# Fitting a helical minibinder to a phosphohistidine phosphatase

The surface this binder covers is built from loops and neighbouring helices, with a cluster of basic side chains, several histidines, a tryptophan and a proline. It belongs to our target, a phosphohistidine phosphatase from Alphaproteobacteria. The 87-residue minibinder meets it mainly through its second helix.

Target sequence: MTLEHLILMRHAKSSWQHDGLTDHQRPLNKRGRRAAHAIGALLKARELTPDHIWSSDSQRTRETVAHAFPGIDIVPVWQNGFYHASANQVLYVCGEHGEPKGQTLLLMGHNPGWEDLLFHFSDLSRRMPTGACAIFKRANTETDWLENESWKLEDLLYPRDFES

Starting binder: QDFREMLLLALRYLEFLKEMDFDDEDEFYFYFSQAQEFLEDMGEEYMASGDEELIELFEELEKELDEIREKYKKKFEELEKKKKKKN

Predicted structure:
């Protein structure tokens, strides 16, 4: 079974107010936790809850997954190679894993790599603020899953549009 | 005090990027991404604060960061061309 959706998600807003933590260890702030939950609920309502999550292994990406997908019964792949990675590095790591069998893969990470991935898959130069989510639908299965011909951008979600 | 420490850290990120000569794209993006995230989060706080002097300063720092990114985009494109000529 080939993927029907690819989701690029940038981690939610993090905190800078923790003495002694490394960048890798910085957690989400309160706004970030709320935004992660809201985006995850929206994905669930659209039947886009991921069955594969490949994510940077930082604290803020782990917390974004936890708050977006509470109680999810899959084990994310925590990938240090996504931590502050370029789009080329992300694509290389994805190529080494190979296309997973399932319906929906979510890739979680950091800018500018995630903005560059959005450009790679859509030919659009668009901002991805924290918590932003780009949703791609499969366009065909004849090209490699890491080429932009395989995907079409269906939506680009910004957390500010769902905050009350 | 917290603003001064944050500004000094932003300047250190930029100075480090300017003084280095990166040959490896993954190494460059590792450091560049951290600097960009820091400046973005600080700029969002200063935009919300309405302090125009701080906003203008961070906009200047973001412009410098963009110039560094463009410099290395050209450098890595040239390095890729050299690898292809050796094949």
């Amino acid at each position: 079974m080939t993927l029907e959706h690819l989701i690029l998600m940038r981690h939610a807003k993090s905190s800078w107010q923790h003495d002694g933590l490394t960048d890798h260890q910085r957690p989400l702030n309160k706004r970030g936790r709320r935004a992660a939950h809201a985006i995850g609920a929206l994905l669930k309502a659209r039947e886009l809850t991921p069955d594969h999550i490949w994510s940077s292994d930082s604290q803020r990406t782990r917390e974004t997954v936890a708050h977006a997908f509470p109680g999810i019964d899959i084990v994310p792949v925590w990938q240090n190679g996504f931590y502050h990675a370029s789009a080329n590095q992300v694509l290389y790591v994805c190529g080494e894993h190979g296309e997973p069998k399932g319906q929906t893969l979510l890739l979680m990470g950091h800018n500018p790599g995630w903005e560059d991935l959005l450009f790679h898959f859509s030919d659009l130069s668009r901002r991805m603020p924290t918590g932003a989510c780009a949703i791609f639908k499969r366009a065909n299965t004849e090209t490699d899953w890491l080429e932009n011909e395989s995907w079409k951008l269906e939506d680009l979600l910004y957390p500010r549009d769902f905050e009350s | 005090q917290d603003f001064r420490e944050m500004l000094l850290l932003a300047l250190r990120y930029l100075e480090f990027l300017k003084e280095m000569d990166f040959d490896d794209e993954d190494e460059f993006y590792f450091y560049f991404s951290q600097a960009q995230e820091f400046l973005e989060d600080m700029g969002e706080e200063y935009m919300a604060s309405g302090d125009e002097e701080l906003i203008e300063l961070f906009e200047e720092l973001e412009k410098e960061l963009d110039e560094i990114r463009e410099k290395y985009k050209k450098k890595f494109e040239e390095l890729e061309k050299k690898k292809k000529k050796k094949n």

All structures and outcomes here are computed, and none has been confirmed by experiment. Each design is compared with the parent sequence, meaning the best binder so far. Mutations are always in the binder.

## Threonine in place of Asp41

Problem: Asp41 forms a salt bridge with the target's Lys13 and both hydrogen-bonds to and rests against its Trp16. Does threonine strengthen, weaken or preserve binding?

Solution: It preserves predicted binding, and the parent sequence stays. Threonine keeps the Trp16 interactions without the salt bridge, which seems dispensable.

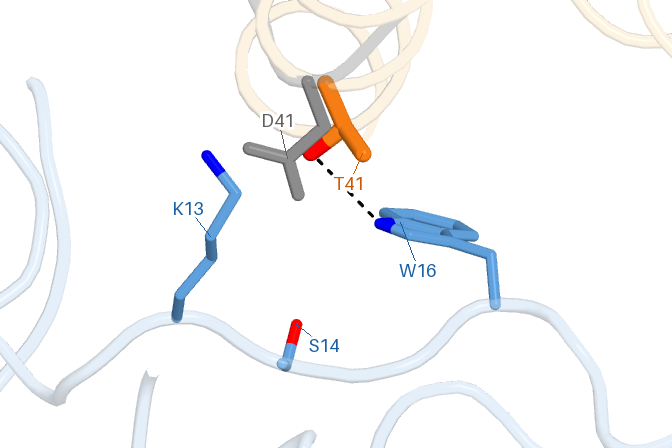
Threonine (orange) in place of Asp41 (gray), with target Lys13, Ser14 and Trp16 (blue). The close-ups each come from a single predicted structure, whose polar contacts are dashed; the discussion ignores those that don't recur across predictions.

## Tryptophan in place of Glu40

Problem: Glu40 forms a salt bridge with the target's Arg10. Does tryptophan make a tighter or looser binder?

Solution: Looser, in the prediction. The ring lies against the target's Arg127, which apparently cannot repay the lost charge pair.

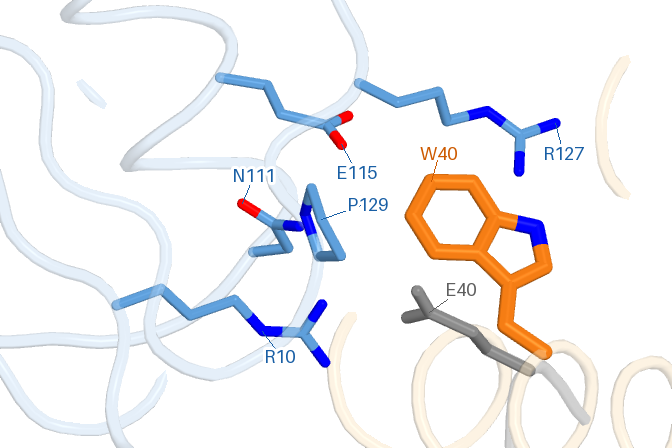
Tryptophan in place of Glu40, with target Arg10, Glu115 and Arg127.

## Serine in place of Phe32

Problem: Phe32 leans on the target's Pro112. Does serine weaken or strengthen the grip?

Solution: It greatly weakens the modelled grip. Serine finds no lasting contact, and links to the target's Asn88 and Asp116 also vanish. Covering proline's nonpolar ring probably helps seat the binder.

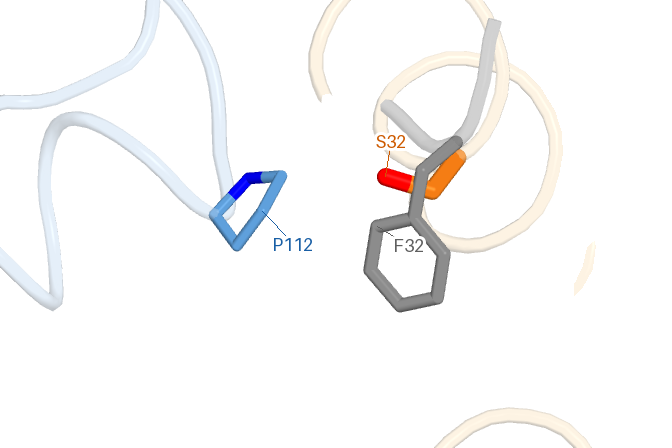
Serine in place of Phe32, with target Pro112.

## Asparagine in place of Ser33

Problem: Ser33 nestles against the target's His84, hydrogen-bonding to it and to the target's Asn111 backbone. With asparagine, does binding go down?

Solution: Yes, predicted binding falls steeply. Asparagine only grazes the target's His84 and Pro112, and contacts with its Ser86, Asn88 and Gln89 disappear. The space seems suited to a small hydroxyl and too tight for an amide.

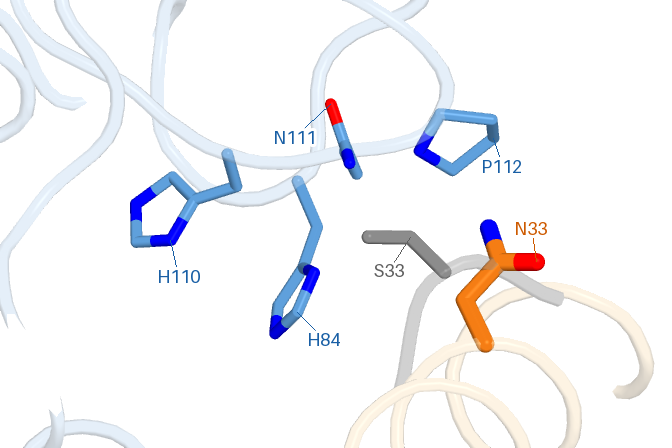
Asparagine in place of Ser33, with target His84, His110, Asn111 and Pro112.

## Aspartate in place of Glu40

Problem: Aspartate shortens the acid that pairs with the target's Arg10. Does this design gain or lose affinity?

Solution: It loses predicted affinity. Aspartate pairs with the target's Arg127 instead, and binder Asp41 loses its salt bridge. Reach, as well as charge, seems to matter here.

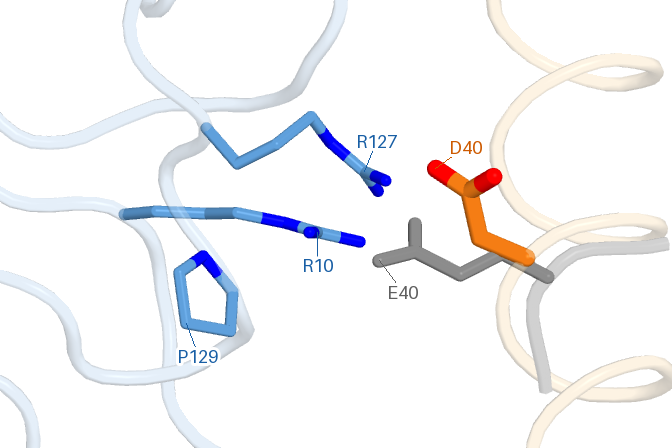
Aspartate in place of Glu40, with target Arg10, Arg127 and Pro129.

## Glycine in place of Glu44

Problem: Glu44 forms a salt bridge with the target's Lys13. Would glycine be an upgrade?

Solution: No, the prediction is more of a wash, and the parent sequence stays. Glycine makes no lasting contact, but binder Asp41 may be partner enough for that lysine.

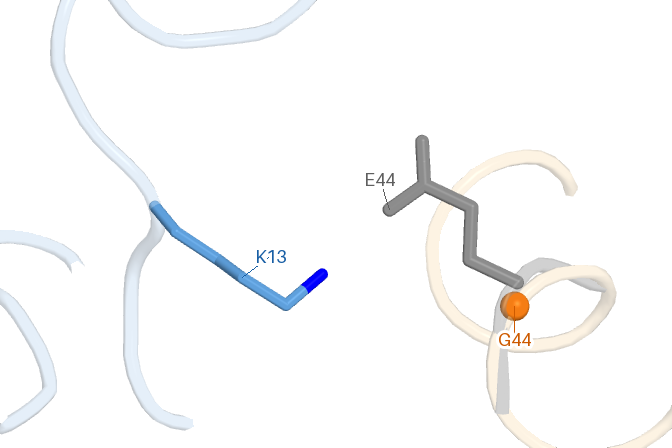
Glycine in place of Glu44, with target Lys13.

## Leucine in place of Arg69

Problem: From the third helix, Arg69 touches the target's Pro112 and pairs with its Asp116. What is your estimate for leucine: stronger, weaker or unchanged binding?

Solution: Much weaker, by the computed estimate. The binder can no longer be placed reliably, so its contacts cannot be read. Arginine's length and charge may anchor this helix.

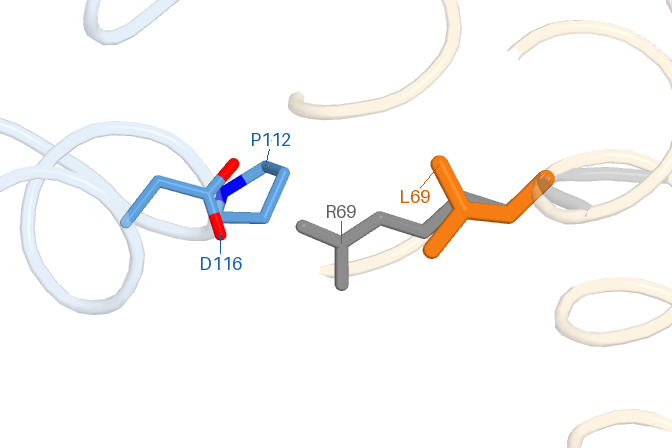
Leucine in place of Arg69, overlaid on the parent's pose, with target Pro112 and Asp116.

## Leucine in place of Asp26

Problem: Asp26 rests against the target's Gln89. Is the leucine design tighter or looser?

Solution: Looser, as modelled. Leucine still touches Gln89, while binder Glu40 now sits near the target's like-charged Glu115. A polar side chain may better suit the glutamine, though the contacts do not settle this.

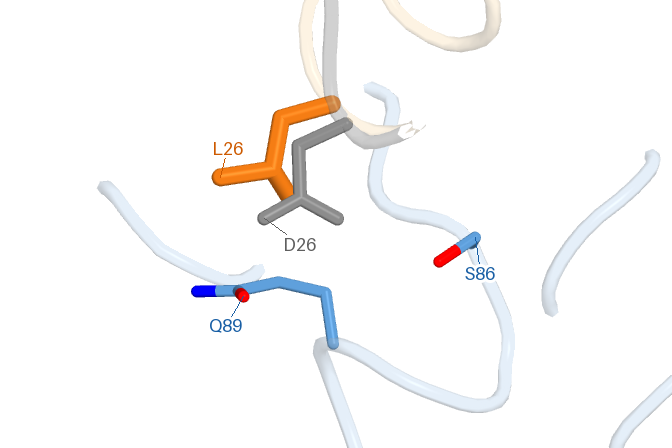
Leucine in place of Asp26, with target Ser86 and Gln89.

## Phenylalanine in place of Gln36

Problem: Gln36 lies against the target's Pro112. Does phenylalanine weaken or strengthen the grip?

Solution: It strengthens the predicted grip, and this design becomes the parent sequence. The ring covers the target's Asn111 as well as Pro112. Binder Glu37 also shifts, leaving the target's Arg26 and like-charged Asp23 to engage its Arg10, His110 and Asn111 backbone. Broader packing and a better-seated glutamate probably both contribute.

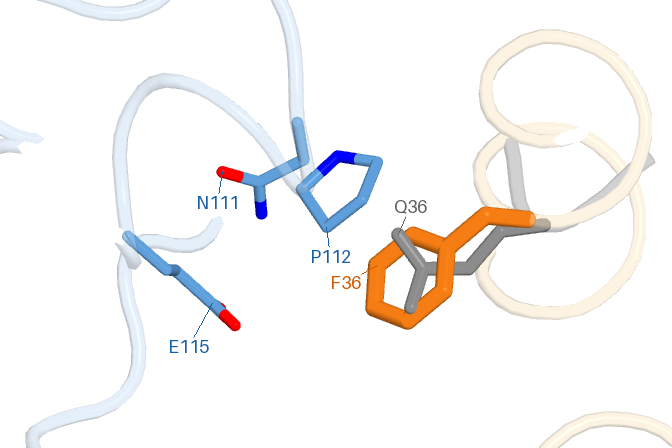
Phenylalanine in place of Gln36, with target Asn111, Pro112 and Glu115.

## Tyrosine in place of Phe30

Problem: Phe30 meets the target's Tyr83. With tyrosine, does binding go down?

Solution: No, predicted binding stays level, and we keep phenylalanine. Tyrosine makes the same contact, so its hydroxyl appears to add nothing.

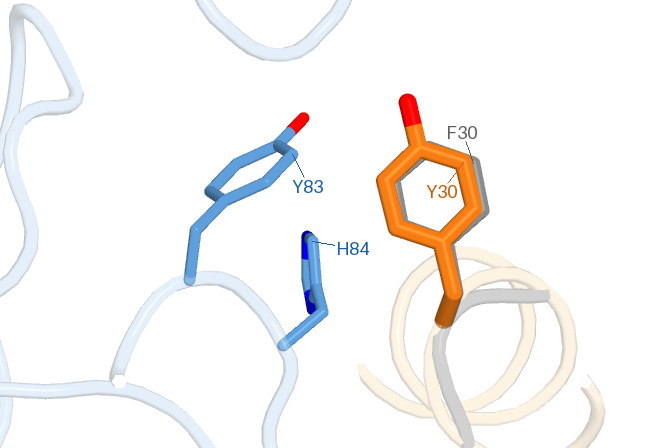
Tyrosine in place of Phe30, with target Tyr83 and His84.

## Asparagine in place of Asp26

Problem: Asparagine removes the charge of Asp26, which touches the target's Gln89. Is affinity gained or lost?

Solution: Neither, by prediction, so aspartate stays. Asparagine keeps the contact and adds a hydrogen bond to Gln89. Alongside the leucine result, this suggests that polarity matters more here than charge.

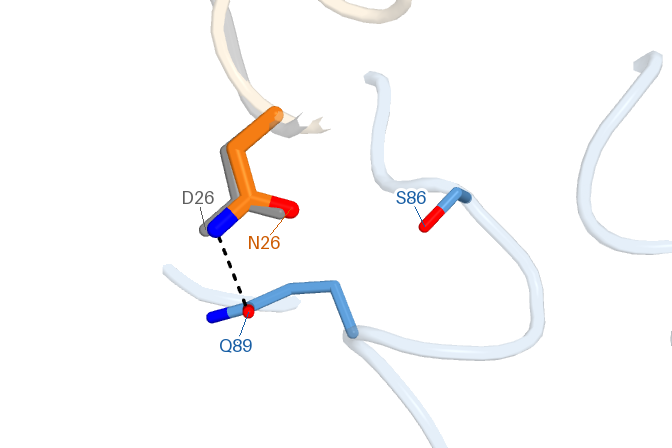
Asparagine in place of Asp26, with target Ser86 and Gln89.

## Tryptophan in place of Glu40, with Phe36 present

Problem: Glu40 now pairs with the target's Arg10, hydrogen-bonds to its Asn111 and sits near its Glu115. Would tryptophan be an upgrade in this setting?

Solution: No, it is a large predicted downgrade. The ring again settles on the target's Arg127, and binder Asp41 switches from the target's Lys13 to Arg10. That apparently cannot replace glutamate's salt bridge and hydrogen bond.

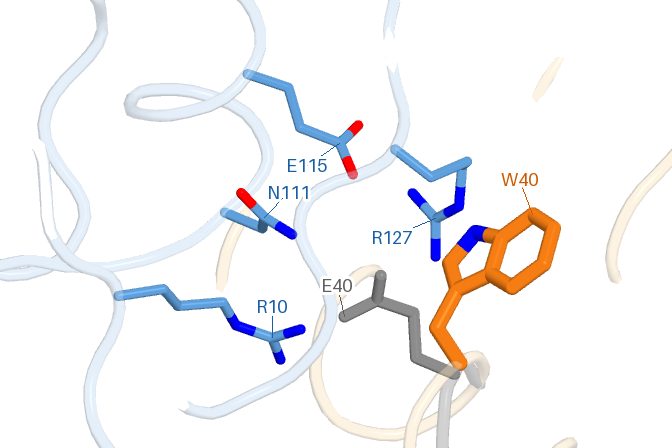
Tryptophan in place of Glu40, with target Arg10, Asn111, Glu115 and Arg127.

## Proline in place of Tyr29

Problem: Tyr29 spans the target's Ser86 and Pro112. Does proline strengthen, weaken or preserve binding?

Solution: It weakens predicted binding severely. Proline reaches only Ser86, and contacts with the target's Asp23, Gln89 and His110 also go. Losing the aromatic ring probably hurts, and proline, lacking a backbone amide hydrogen, may distort the helix.

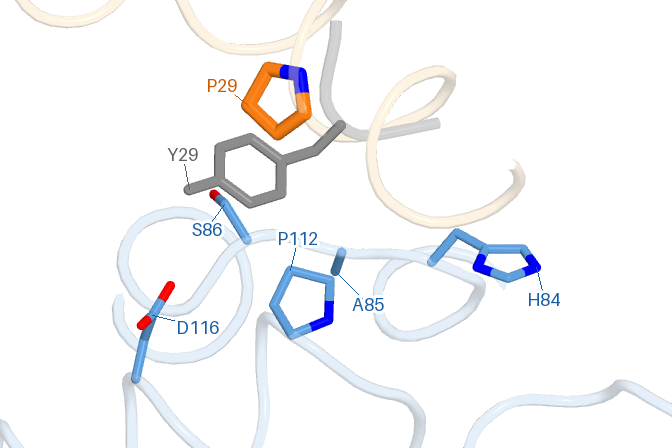
Proline in place of Tyr29, with target His84, Ser86 and Pro112.

## Methionine in place of Gln1

Problem: Gln1, at the binder's tip, has no lasting contact with the target. Does methionine make a tighter or looser binder?

Solution: Tighter, as computed, and this design becomes the parent sequence. Methionine brushes the target's Trp16, and binder Glu37 now presses against the target's His11. A nonpolar chain may suit tryptophan, but so light a touch hardly explains the gain.

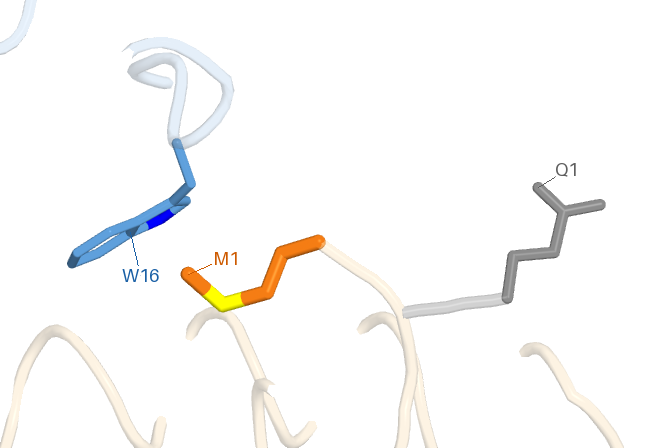
Methionine in place of Gln1, with the earlier binder overlaid on the new pose beside target Trp16.

## Lysine in place of Gln34

Problem: Gln34 touches the target's Asp23 and His84. Does lysine weaken or strengthen the grip?

Solution: It weakens the modelled grip. Lysine lies along the target's Tyr83 and His84 without pairing with Asp23, and binder Glu37 loses its packing against the target's His11. A neutral amide may fit this spot better.

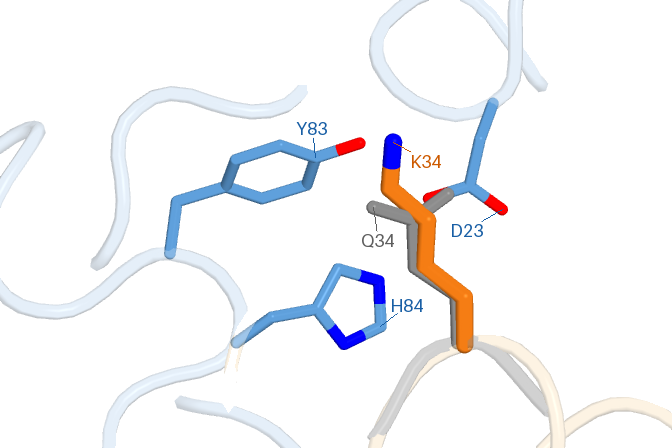
Lysine in place of Gln34, with target Asp23, Tyr83 and His84.

## Lysine in place of Leu8

Problem: Leu8, in the first helix, has no partner on the target. With lysine, does binding go down?

Solution: No, predicted binding holds level, and leucine stays. Lysine also makes no contact, which probably explains the indifference.

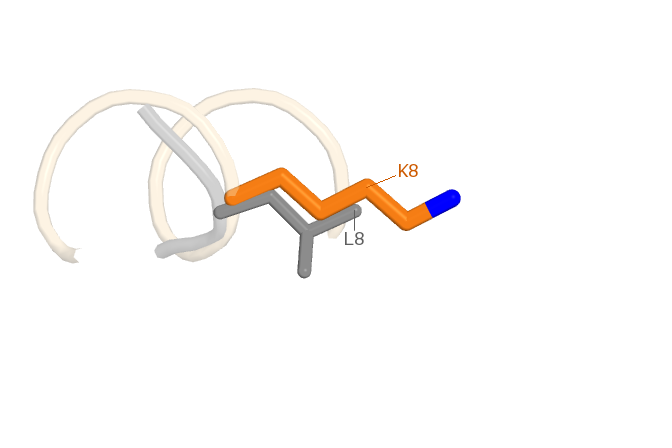
Lysine in place of Leu8, with no target residue near enough to draw.

## Threonine in place of Leu9

Problem: Neighbouring Leu9 also lies off the interface. Does threonine gain or lose affinity?

Solution: Neither gain nor loss is predicted, and the parent sequence stays. Threonine remains clear of the target, so the interface presumably does not feel the mutation.

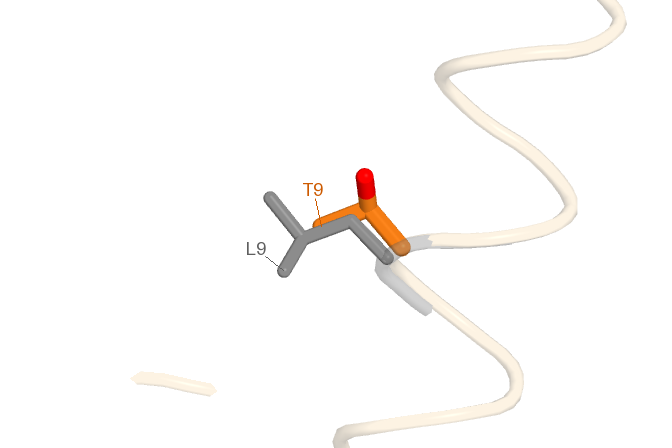
Threonine in place of Leu9, with no target residue near enough to draw.

## Arginine in place of Glu45

Problem: Glu45 is on the second helix but has no regular target partner. Would reversing its charge with arginine be an upgrade?

Solution: No, a wash is predicted, and glutamate stays. Arginine finds no partner either. Packing against the target's His11 and a hydrogen bond to its Trp16 disappear, without evident cost.

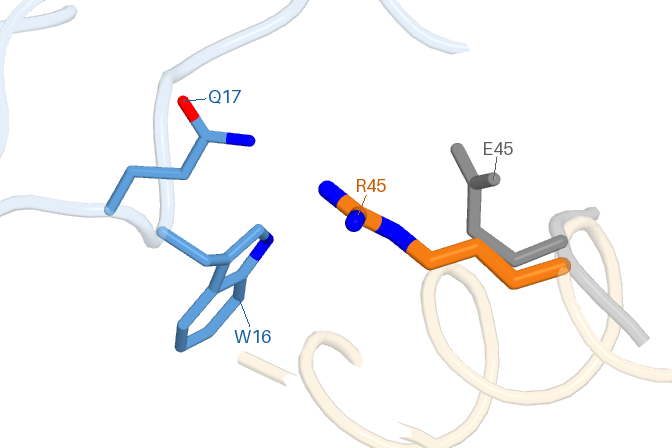
Arginine in place of Glu45, with target Trp16 and Gln17.

## What the target asks of a binder

The best design carries phenylalanine in place of Gln36 and methionine in place of Gln1. It is predicted to bind better than the starting binder, with a confidently modelled interface.

Final sequence: MDFREMLLLALRYLEFLKEMDFDDEDEFYFYFSQAFEFLEDMGEEYMASGDEELIELFEELEKELDEIREKYKKKFEELEKKKKKKN

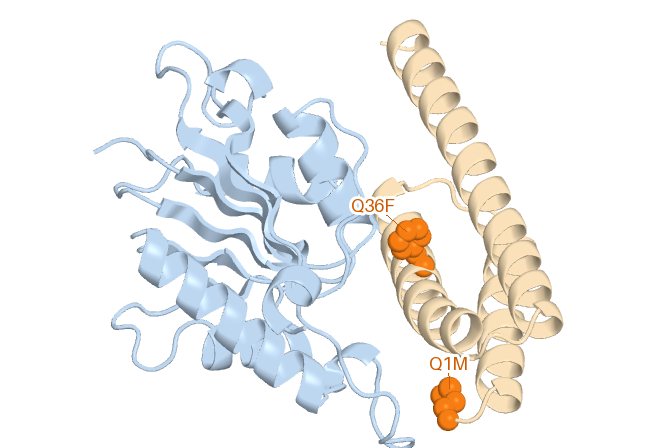
The final complex, with the target pale blue, the binder pale orange, and binder Met1 and Phe36 as orange spheres.

The predictions favor aromatic side chains at binder positions 29, 32 and 36, gathered around the target's Pro112, with binder Arg69 reaching alongside to the target's Asp116. They favor a small serine at 33 and glutamine at 34 against the target's His84, and a full-length glutamate at 40 for its Arg10. Binder Glu37 engages the target's Arg10, Arg60 and histidines, and binder Phe38 meets its Trp16, though neither is tested by mutation.

Toward the edges, binder position 26 does best when polar, 30 accepts phenylalanine or tyrosine, and methionine helps at 1 for uncertain reasons. Positions 8, 9, 41, 44 and 45 each tolerate the single mutation tried.

The predictions argue against proline at 29, a small polar residue at 32, a larger one at 33, lysine at 34, leucine at 26 or 69, and either a shorter acid or a bulky ring at 40.